The binder covered a patch of an AMP-binding enzyme C-terminal domain-containing protein from Protostomia, where strands, loops and short helical stretches presented aromatic rings and a proline among several lysines.

Target sequence: MNYHEIFPQVRDLKNGEFLPANKHGEICVSGPGVMMGYLNNKEATDAMIDANGWLATGDIGYYDSNGYFYIVDRLKELIKYKGFQVSPSEMEDLLLTHPNIADAGVVGFPDLECGELPSAFIVLKPGKNLTVDEIRKFVAEKAAPFKKLRGPIELVSQIPRTGSGKILRRCMLSNLQEQHGCGDHSRE

The starting design, a 90-residue minibinder, met this surface mainly through its second and third helices: SKEREKTLKEFKEILSQLDELMEEVEEFGLSRILFRMLFELKNQVANQYEAFKNGDYDPFGGMSIDDIIEIIKEDVDELKEKVDKAKKNQ

In silico complex, binder last:
């Protein structure tokens, strides 16, 4: 047994099941090399590795029929607005401080001039009301100017998540692009 | 080069201005939200400064480094205005 080996697999973003060749999903790794990287922080290591010994890398990719792996994107990629980096998770945490918001997901929406615009799905608490403009103002009053929600904001019934509870930001982006168009100006 | 030194100086001046605003927020007992906004902007500017200084800065989307500096200055001016208003309302 080679204790330095790392074994990659690709998992479906929706259900966490292993995917066959040429299907895009999250790249996960296992093997003795993974465990050795976290020896000084056992609590963090145990929280990051699932019951079957797999660590999710945060990269989106696939493997071909010859077994070569290709990284296509990062699941946790920071939103890049005009050279600023905006953390989706930090923005989600801020949004969750609003008394009328039950859940939030944040993603970068492509923009020709700015790179990406911070954008959100918002789930309201039952019986509560909040407009898109009020959400934008709430963020503008509490976050540095570069973190403003300049992209689309959608009120939704739920945030798409894996079985482990991770937000499926690519699903969010796909839905936003379908409704608002990816690079609307280029479609015409 | 002469333009590189000018850009490094502008980054340093911006970082100094942000430190002064953070000190004003603390001195006048202004809101923790204002302090956090200033601190977050300072961290972004410091990261860009270090990347530029080390030659690792990758110009964004066809924007020049001067354009990026102007965008940063606009954000600083917006926060300065918030600090000044908060002091007036003390």
């Amino acid at each position: 047994m080679n204790y330095h080996e790392i074994f990659p697999q690709v998992r479906d973003l929706k259900n966490g099941e292993f995917l066959p060749a040429n299907k895009h999903g999250e790249i996960c790794v296992s093997g003795p090399g993974v465990m050795m990287g976290y020896l000084n922080n056992k609590e963090a290591t145990d929280a990051m590795i699932d019951a079957n010994g797999w660590l999710a890398t945060g990269d989106i990719g696939y493997y071909d029929s010859n077994g070569y792996f290709y990284i296509v994107d990062r699941l946790k990629e920071l939103i890049k607005y005009k050279g600023f980096q905006v953390s989706p998770s930090e923005m989600e945490d801020l949004l969750l401080t609003h008394p009328n918001i039950a859940d939030a997901g944040v993603v970068g929406f492509p923009d020709l001039e700015c790179g990406e615009l911070p954008s959100a799905f918002i789930v309201l608490k039952p019986g509560k009301n909040l407009t898109v403009d009020e959400i934008r103002k709430f963020v503008a009053e509490k976050a540095a100017p570069f973190k403003k929600l300049r992209g689309p904001i959608e009120l939704v019934s739920q945030i798409p998540r894996t079985g482990s509870g991770k937000i499926l930001r690519r699903c969010m982006l796909s839905n936003l692009q379908e409704q608002h168009g990816c690079g609307d100006h280029s479609r015409e | 080069s002469k333009e590189r030194e000018k850009t490094l100086k502008e980054f340093k001046e911006i970082l100094s201005q942000l430190d002064e605003l953070m000190e004003e927020v603390e001195e006048f007992g202004l809101s923790r939200i204002l302090f956090r906004m200033l601190f977050e902007l300072k961290n972004q500017v410091a990261n860009q400064y270090e990347a530029f200084k080390n030659g690792d800065y990758d110009p964004f989307g066809g924007m020049s480094i001067d354009d990026i500096i102007e965008i940063i200055k606009e954000d600083v001016d917006e926060l300065k205005e918030k600090v000044d208003k908060a002091k007036k309302n003390q």

All structures and effects described here were computed, and none was measured experimentally. Every mutation was made in the binder, on the best design so far.

The first variant was Leu41Phe + Leu79Ala. Leu41, in helix 2, lay against target Phe84 and Phe146, and Leu79, in helix 3, against target Pro145. It ranked far below the start and could not be docked reliably. Crowding at one site or lost packing at the other might have been responsible.

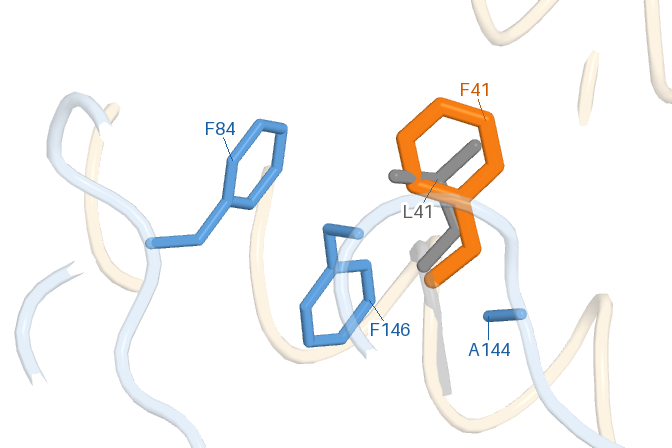
Leu41Phe on the earlier pose near target Phe84, Ala144 and Phe146, with the old side chain gray, the new one orange and target residues blue. The close-ups each come from a single predicted structure, whose polar contacts are dashed; the text follows the consensus of the predictions, so the two can differ.

Leu41Lys altered only the leucine facing those two target phenylalanines. Predicted affinity fell steeply, and no dependable binding mode emerged. A charged amine was probably costly to bury against these nonpolar rings.

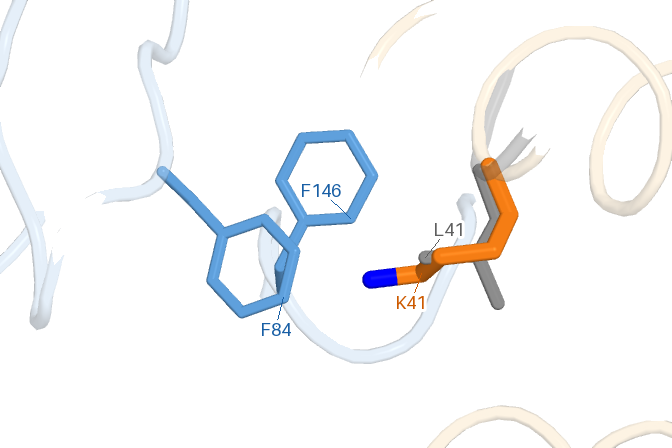
Leu41Lys on the earlier pose, beside target Phe84 and Phe146.

Glu78Asp shortened a helix 3 residue that touched target Pro145 and formed a salt bridge with target Lys148. It was predicted to be strongly deleterious, and the binder's placement became uncertain. Aspartate retained the charge but may have lacked the reach.

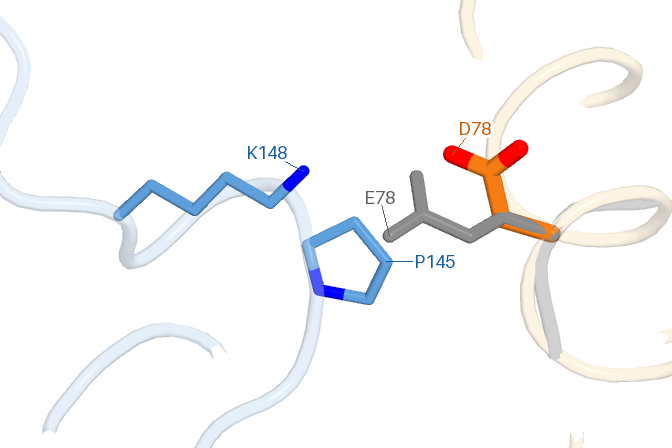
Glu78Asp on the earlier pose, near target Pro145 and Lys148.

Leu41Phe + Ile71Val changed both the leucine on target Phe84 and Phe146 and a helix 3 isoleucine resting on target Lys82. The variant scored below the start, without a trustworthy pose. Both variants containing Phe41 had now lost ground, which cast suspicion on the larger ring without isolating it.

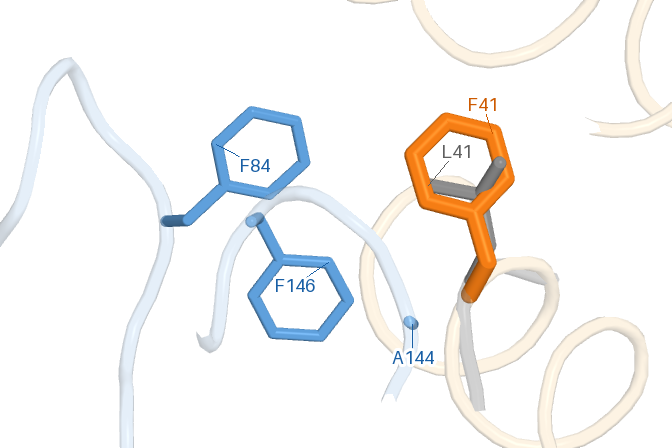
Leu41Phe on the earlier pose, with target Phe84, Ala144 and Phe146.

Ile71Asn put a small amide in place of the isoleucine on target Lys82. Predicted affinity rose sharply, and this became the best design so far. Asn71 kept the contact and added a hydrogen bond to that lysine's backbone, suggesting that the site rewarded a short polar group. Elsewhere, binder Glu40 gained a hydrogen bond to the backbone of target Ala144, while binder Phe60 left target Cys114 and Gly115.

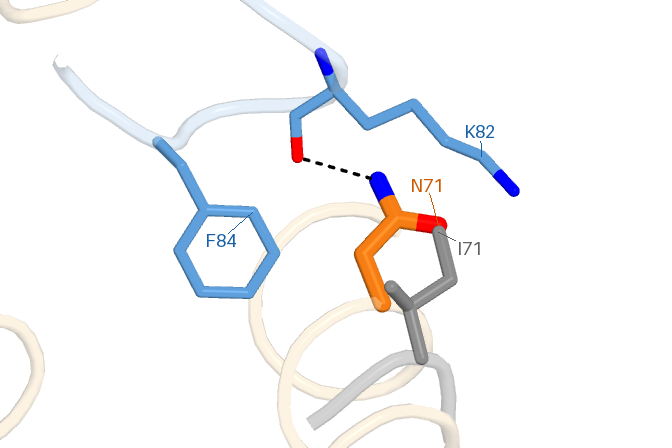
Ile71Asn beside target Lys82 and Phe84.

Met37Gln replaced a helix 2 methionine spread across target Glu141, Lys142, Ala143 and Ala144. It ranked lower than the Asn71 design. Glutamine still touched the latter three and hydrogen-bonded to the Glu141 backbone, but that bond apparently did not repay the loss of a nonpolar side chain.

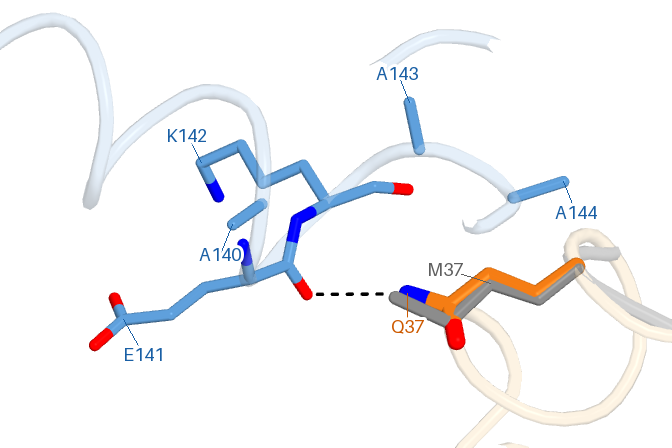
Met37Gln near target residues Ala140 to Ala144, with the old binder overlaid on the new pose.

Ile33Lys + Gln44Arg introduced two positive charges into helix 2. Ile33 had contacted target Lys142, while Gln44 lay on target Phe84 and Phe146 and hydrogen-bonded to the backbone of target Gln85. The pair scored far below the best design so far, with no reliable complex. Repulsion from the lysine-rich surface was plausible, though neither mutation could be blamed individually.

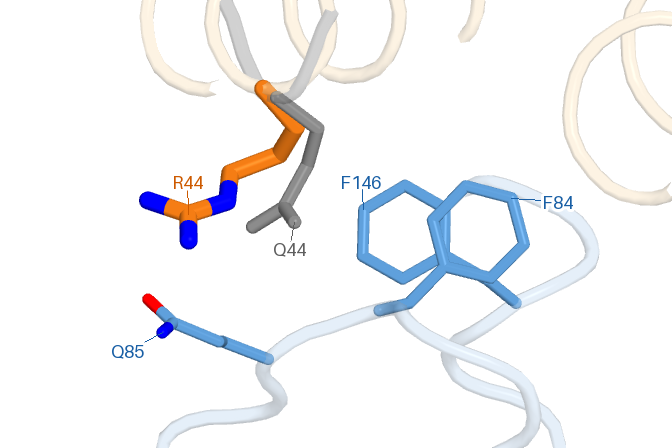
Gln44Arg on the earlier pose, near target Phe84, Gln85 and Phe146.

Asn71Met exchanged the amide bonded to the backbone of target Lys82 for a longer, nonpolar chain. The predicted effect was strongly deleterious. Methionine touched target Tyr81, Lys82 and Phe84, but the hydrogen bond vanished, as did those from binder Glu40 and Asp75 to the backbones of target Ala144 and Phe146, respectively. Broader packing seemed a poor substitute for these polar contacts.

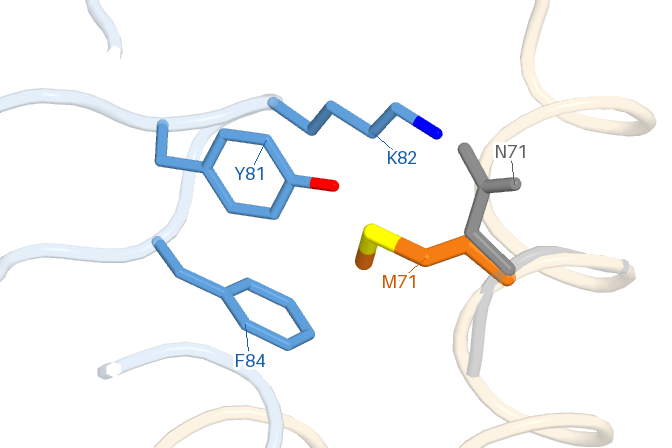
Asn71Met among target Tyr81, Lys82 and Phe84, with the old binder overlaid on the new pose.

Asn71Glu placed an acid at the same position beside target Lys82. It ranked much lower, although glutamate formed a salt bridge with that lysine and a hydrogen bond with target Tyr81. The backbone bonds from position 71 and binder Glu40 were both absent. Asparagine's short amide, which can donate a hydrogen bond, therefore appeared more valuable than complementary charge.

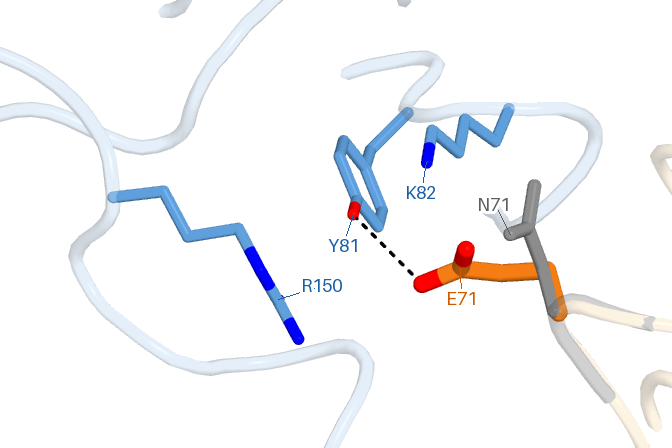
Asn71Glu near target Tyr81, Lys82 and Arg150, with the old binder overlaid on the new pose.

Glu40Gln removed the charge from a helix 2 residue that paired with target Lys147 and bonded to the backbone of target Ala144. It was predicted to be neutral and was not retained. Glutamine preserved the backbone bond and still lay against the lysine, so the salt bridge probably contributed little.

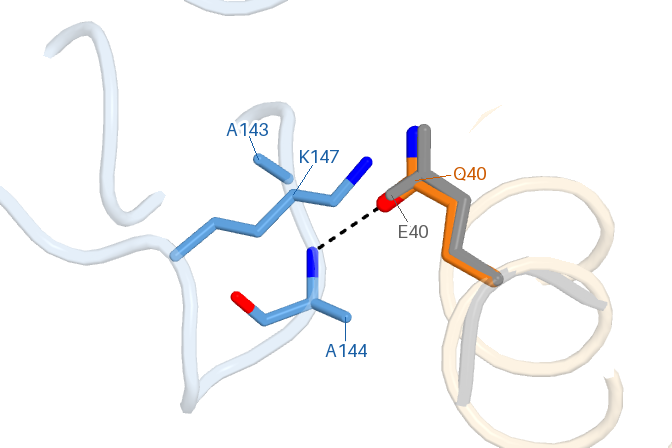
Glu40Gln near target Ala143, Ala144 and Lys147, with the old binder overlaid on the new pose.

Glu78Asp was then applied to the Asn71 design, in which Glu78 still met target Pro145 and Lys148. Predicted affinity fell markedly. This time a pose was available: aspartate touched the proline but made no salt bridge, supporting the idea that it was too short.

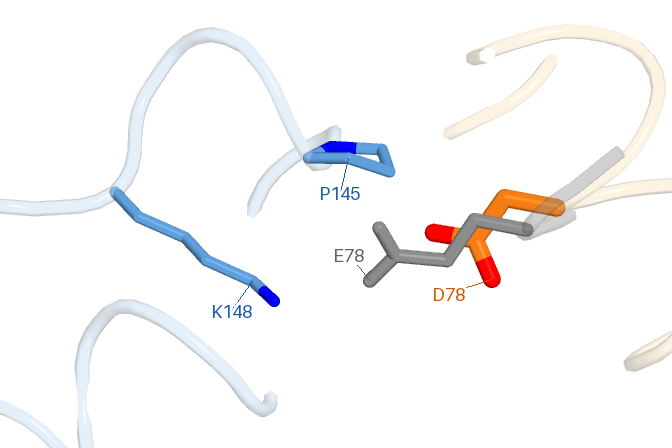
Glu78Asp beside target Pro145 and Lys148.

Asp75Glu + Glu78Asp combined that shortening with a longer acid one helical turn away, where Asp75 touched target Phe84 and Pro145 and bonded to the backbone of target Phe146. The variant ranked lower, though less severely than Glu78Asp alone. Glu75 kept those contacts, added packing against Phe146 and formed a salt bridge with target Arg150. This may have partly offset the loss of the Lys148 bridge and of binder Glu40's backbone bond.

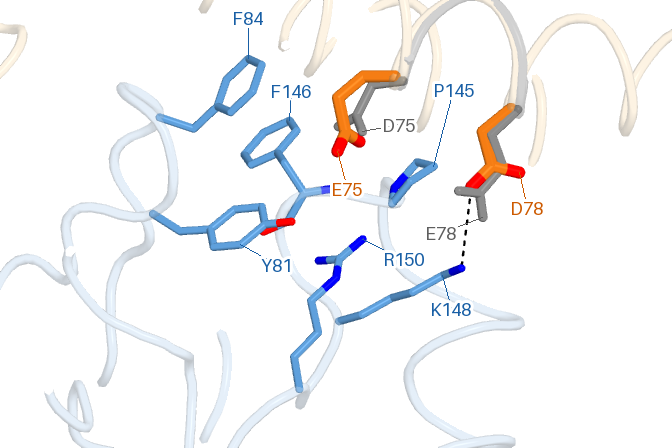
Asp75Glu + Glu78Asp near target Tyr81, Phe84, Pro145, Phe146, Lys148 and Arg150, with the old binder overlaid on the new pose.

Leu79Ile changed the branching of a side chain on target Pro145. It scored level with the best design so far, and leucine stayed. Isoleucine made the same contact, presumably supplying an equivalent nonpolar surface.

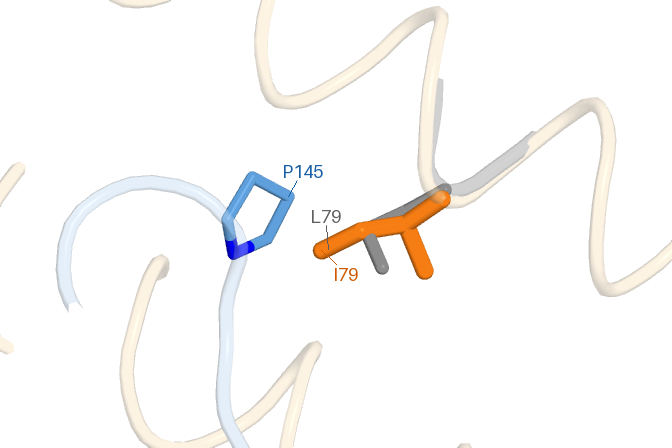
Leu79Ile beside target Pro145, with the old binder overlaid on the new pose.

Gln48Phe + Asp75Phe made two polar residues aromatic. Gln48, in helix 2, had hydrogen-bonded to the backbone of target Gly83, and Asp75 to that of target Phe146 while touching Phe84 and Pro145. The pair was predicted to be beneficial, and both mutations were carried forward. Phe48 covered target Gly83 and Phe84, and Phe75 nestled among target Tyr81, Phe84, Pro145 and Phe146. Nonpolar burial probably outweighed the loss of both backbone bonds and that of binder Glu40, although each ring's share was unresolved.

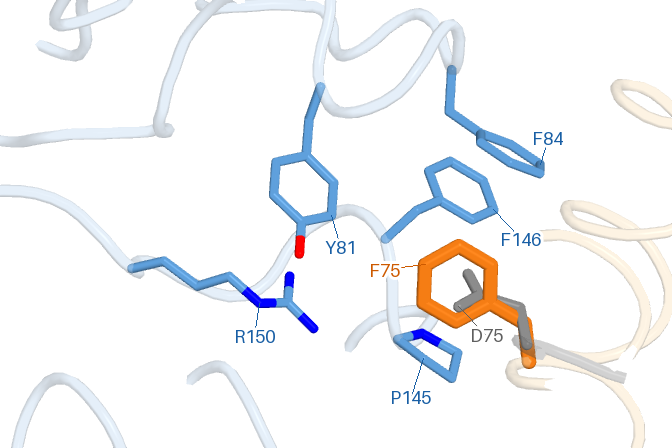
Asp75Phe among target Tyr81, Phe84, Pro145, Phe146 and Arg150.

Glu50Ser altered a helix 2 residue with no persistent target contact. Predicted affinity was essentially unchanged, and the mutation was set aside. Serine likewise stayed out of the interface, which probably explained the indifference.

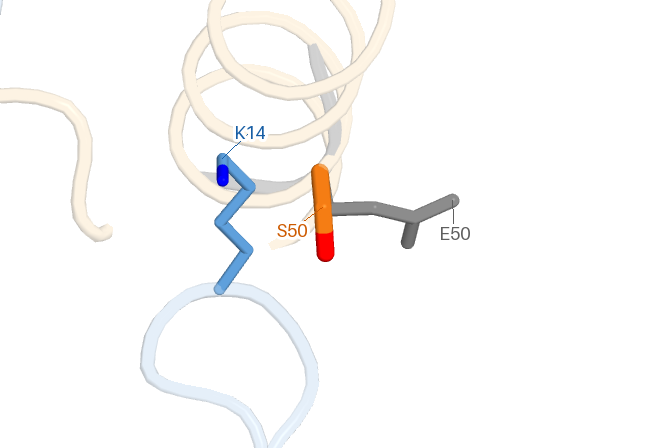
Glu50Ser with target Lys14, the old binder being overlaid on the new pose.

Phe48Ala + Glu78Val removed the ring over target Gly83 and Phe84 together with the acid contacting target Pro145 and Lys148. The variant scored far below the best design so far. Ala48 no longer reached the target consistently, and Val78 retained only the proline contact. The missing salt bridge echoed Glu78Asp, but the missing ring could also have contributed.

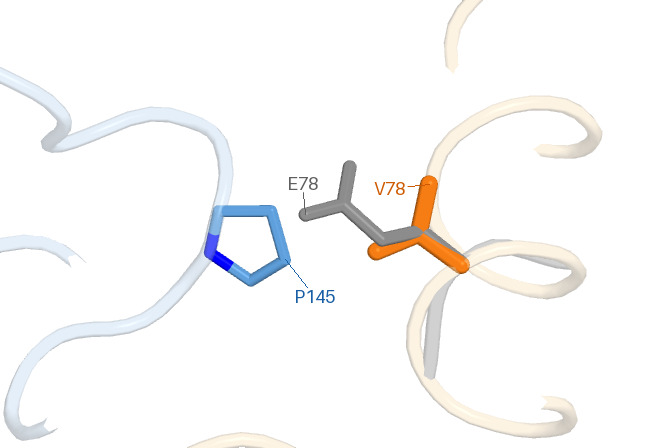
Glu78Val beside target Pro145, with the old binder overlaid on the new pose.

Gln44Asn + Glu78Pro changed that same glutamate and shortened the glutamine that lay on target Phe84, Gln85 and Phe146 and bonded to the Gln85 backbone. The combination was predicted to be highly deleterious. Asn44 kept the phenylalanines but lost Gln85, and Pro78 made no lasting contact, although binder Met37 now touched target Glu141. Either loss could have mattered, and proline may also have distorted helix 3.

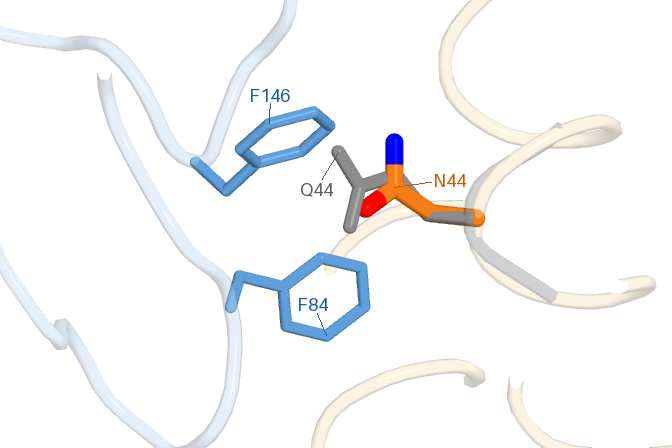
Gln44Asn near target Phe84 and Phe146, with the old binder overlaid on the new pose.

Ile72Ala trimmed a helix 3 side chain lying against target Phe84. The variant ranked higher and was kept. Alanine only grazed the ring, but binder Val45 and Ile68 now reached it, and Ile68 also met target Gly83 as binder Phe48 withdrew from that glycine. Removing bulk may have let the helices settle more closely around Phe84.

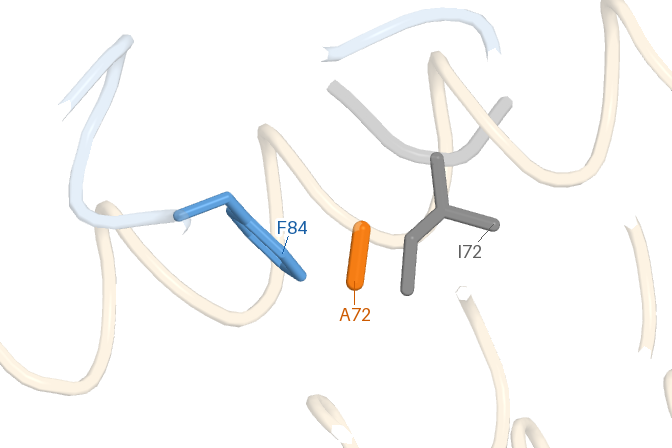
Ile72Ala beside target Phe84.

The best design overall thus carried Gln48Phe + Ile71Asn + Ile72Ala + Asp75Phe. It ranked far above the start, and its interface was modelled with confidence.

Final sequence: SKEREKTLKEFKEILSQLDELMEEVEEFGLSRILFRMLFELKNQVANFYEAFKNGDYDPFGGMSIDDIIENAKEFVDELKEKVDKAKKNQ

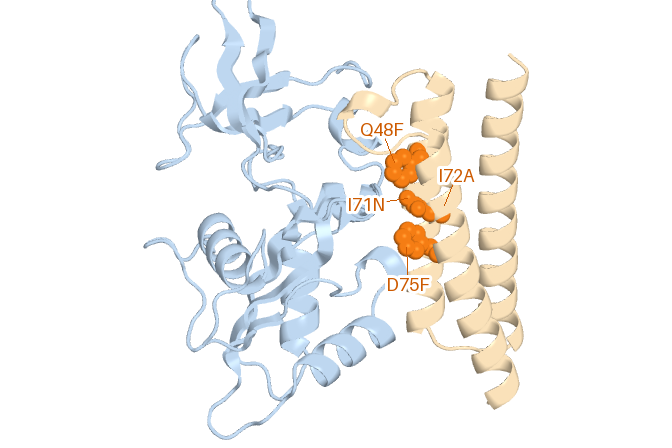
The final complex, with the target pale blue, the binder pale orange and side chains that differ from the start as orange spheres.

The predictions favored a largely nonpolar enclosure for target Phe84 and its neighbours Tyr81, Pro145 and Phe146. The binder supplied it through Leu41, Val45, Ile68, the jointly introduced Phe48 and Phe75, and leucine or isoleucine at 79, with a small residue at 72 apparently leaving room. Methionine was preferred to glutamine at binder position 37, over target Lys142 to Ala144.

Around this core, the predictions favored polar side chains of the appropriate length: binder Asn71 for the backbone of target Lys82, binder Glu78 for target Lys148 and, less certainly, binder Gln44 for the backbone of target Gln85. Charge appeared dispensable at binder positions 40 and 50. The changes to avoid were lysine at 41, methionine or glutamate at 71 and any shortening of Glu78, while phenylalanine at 41 and positive charges at 33 and 44 were disfavored only on the evidence of combined mutations.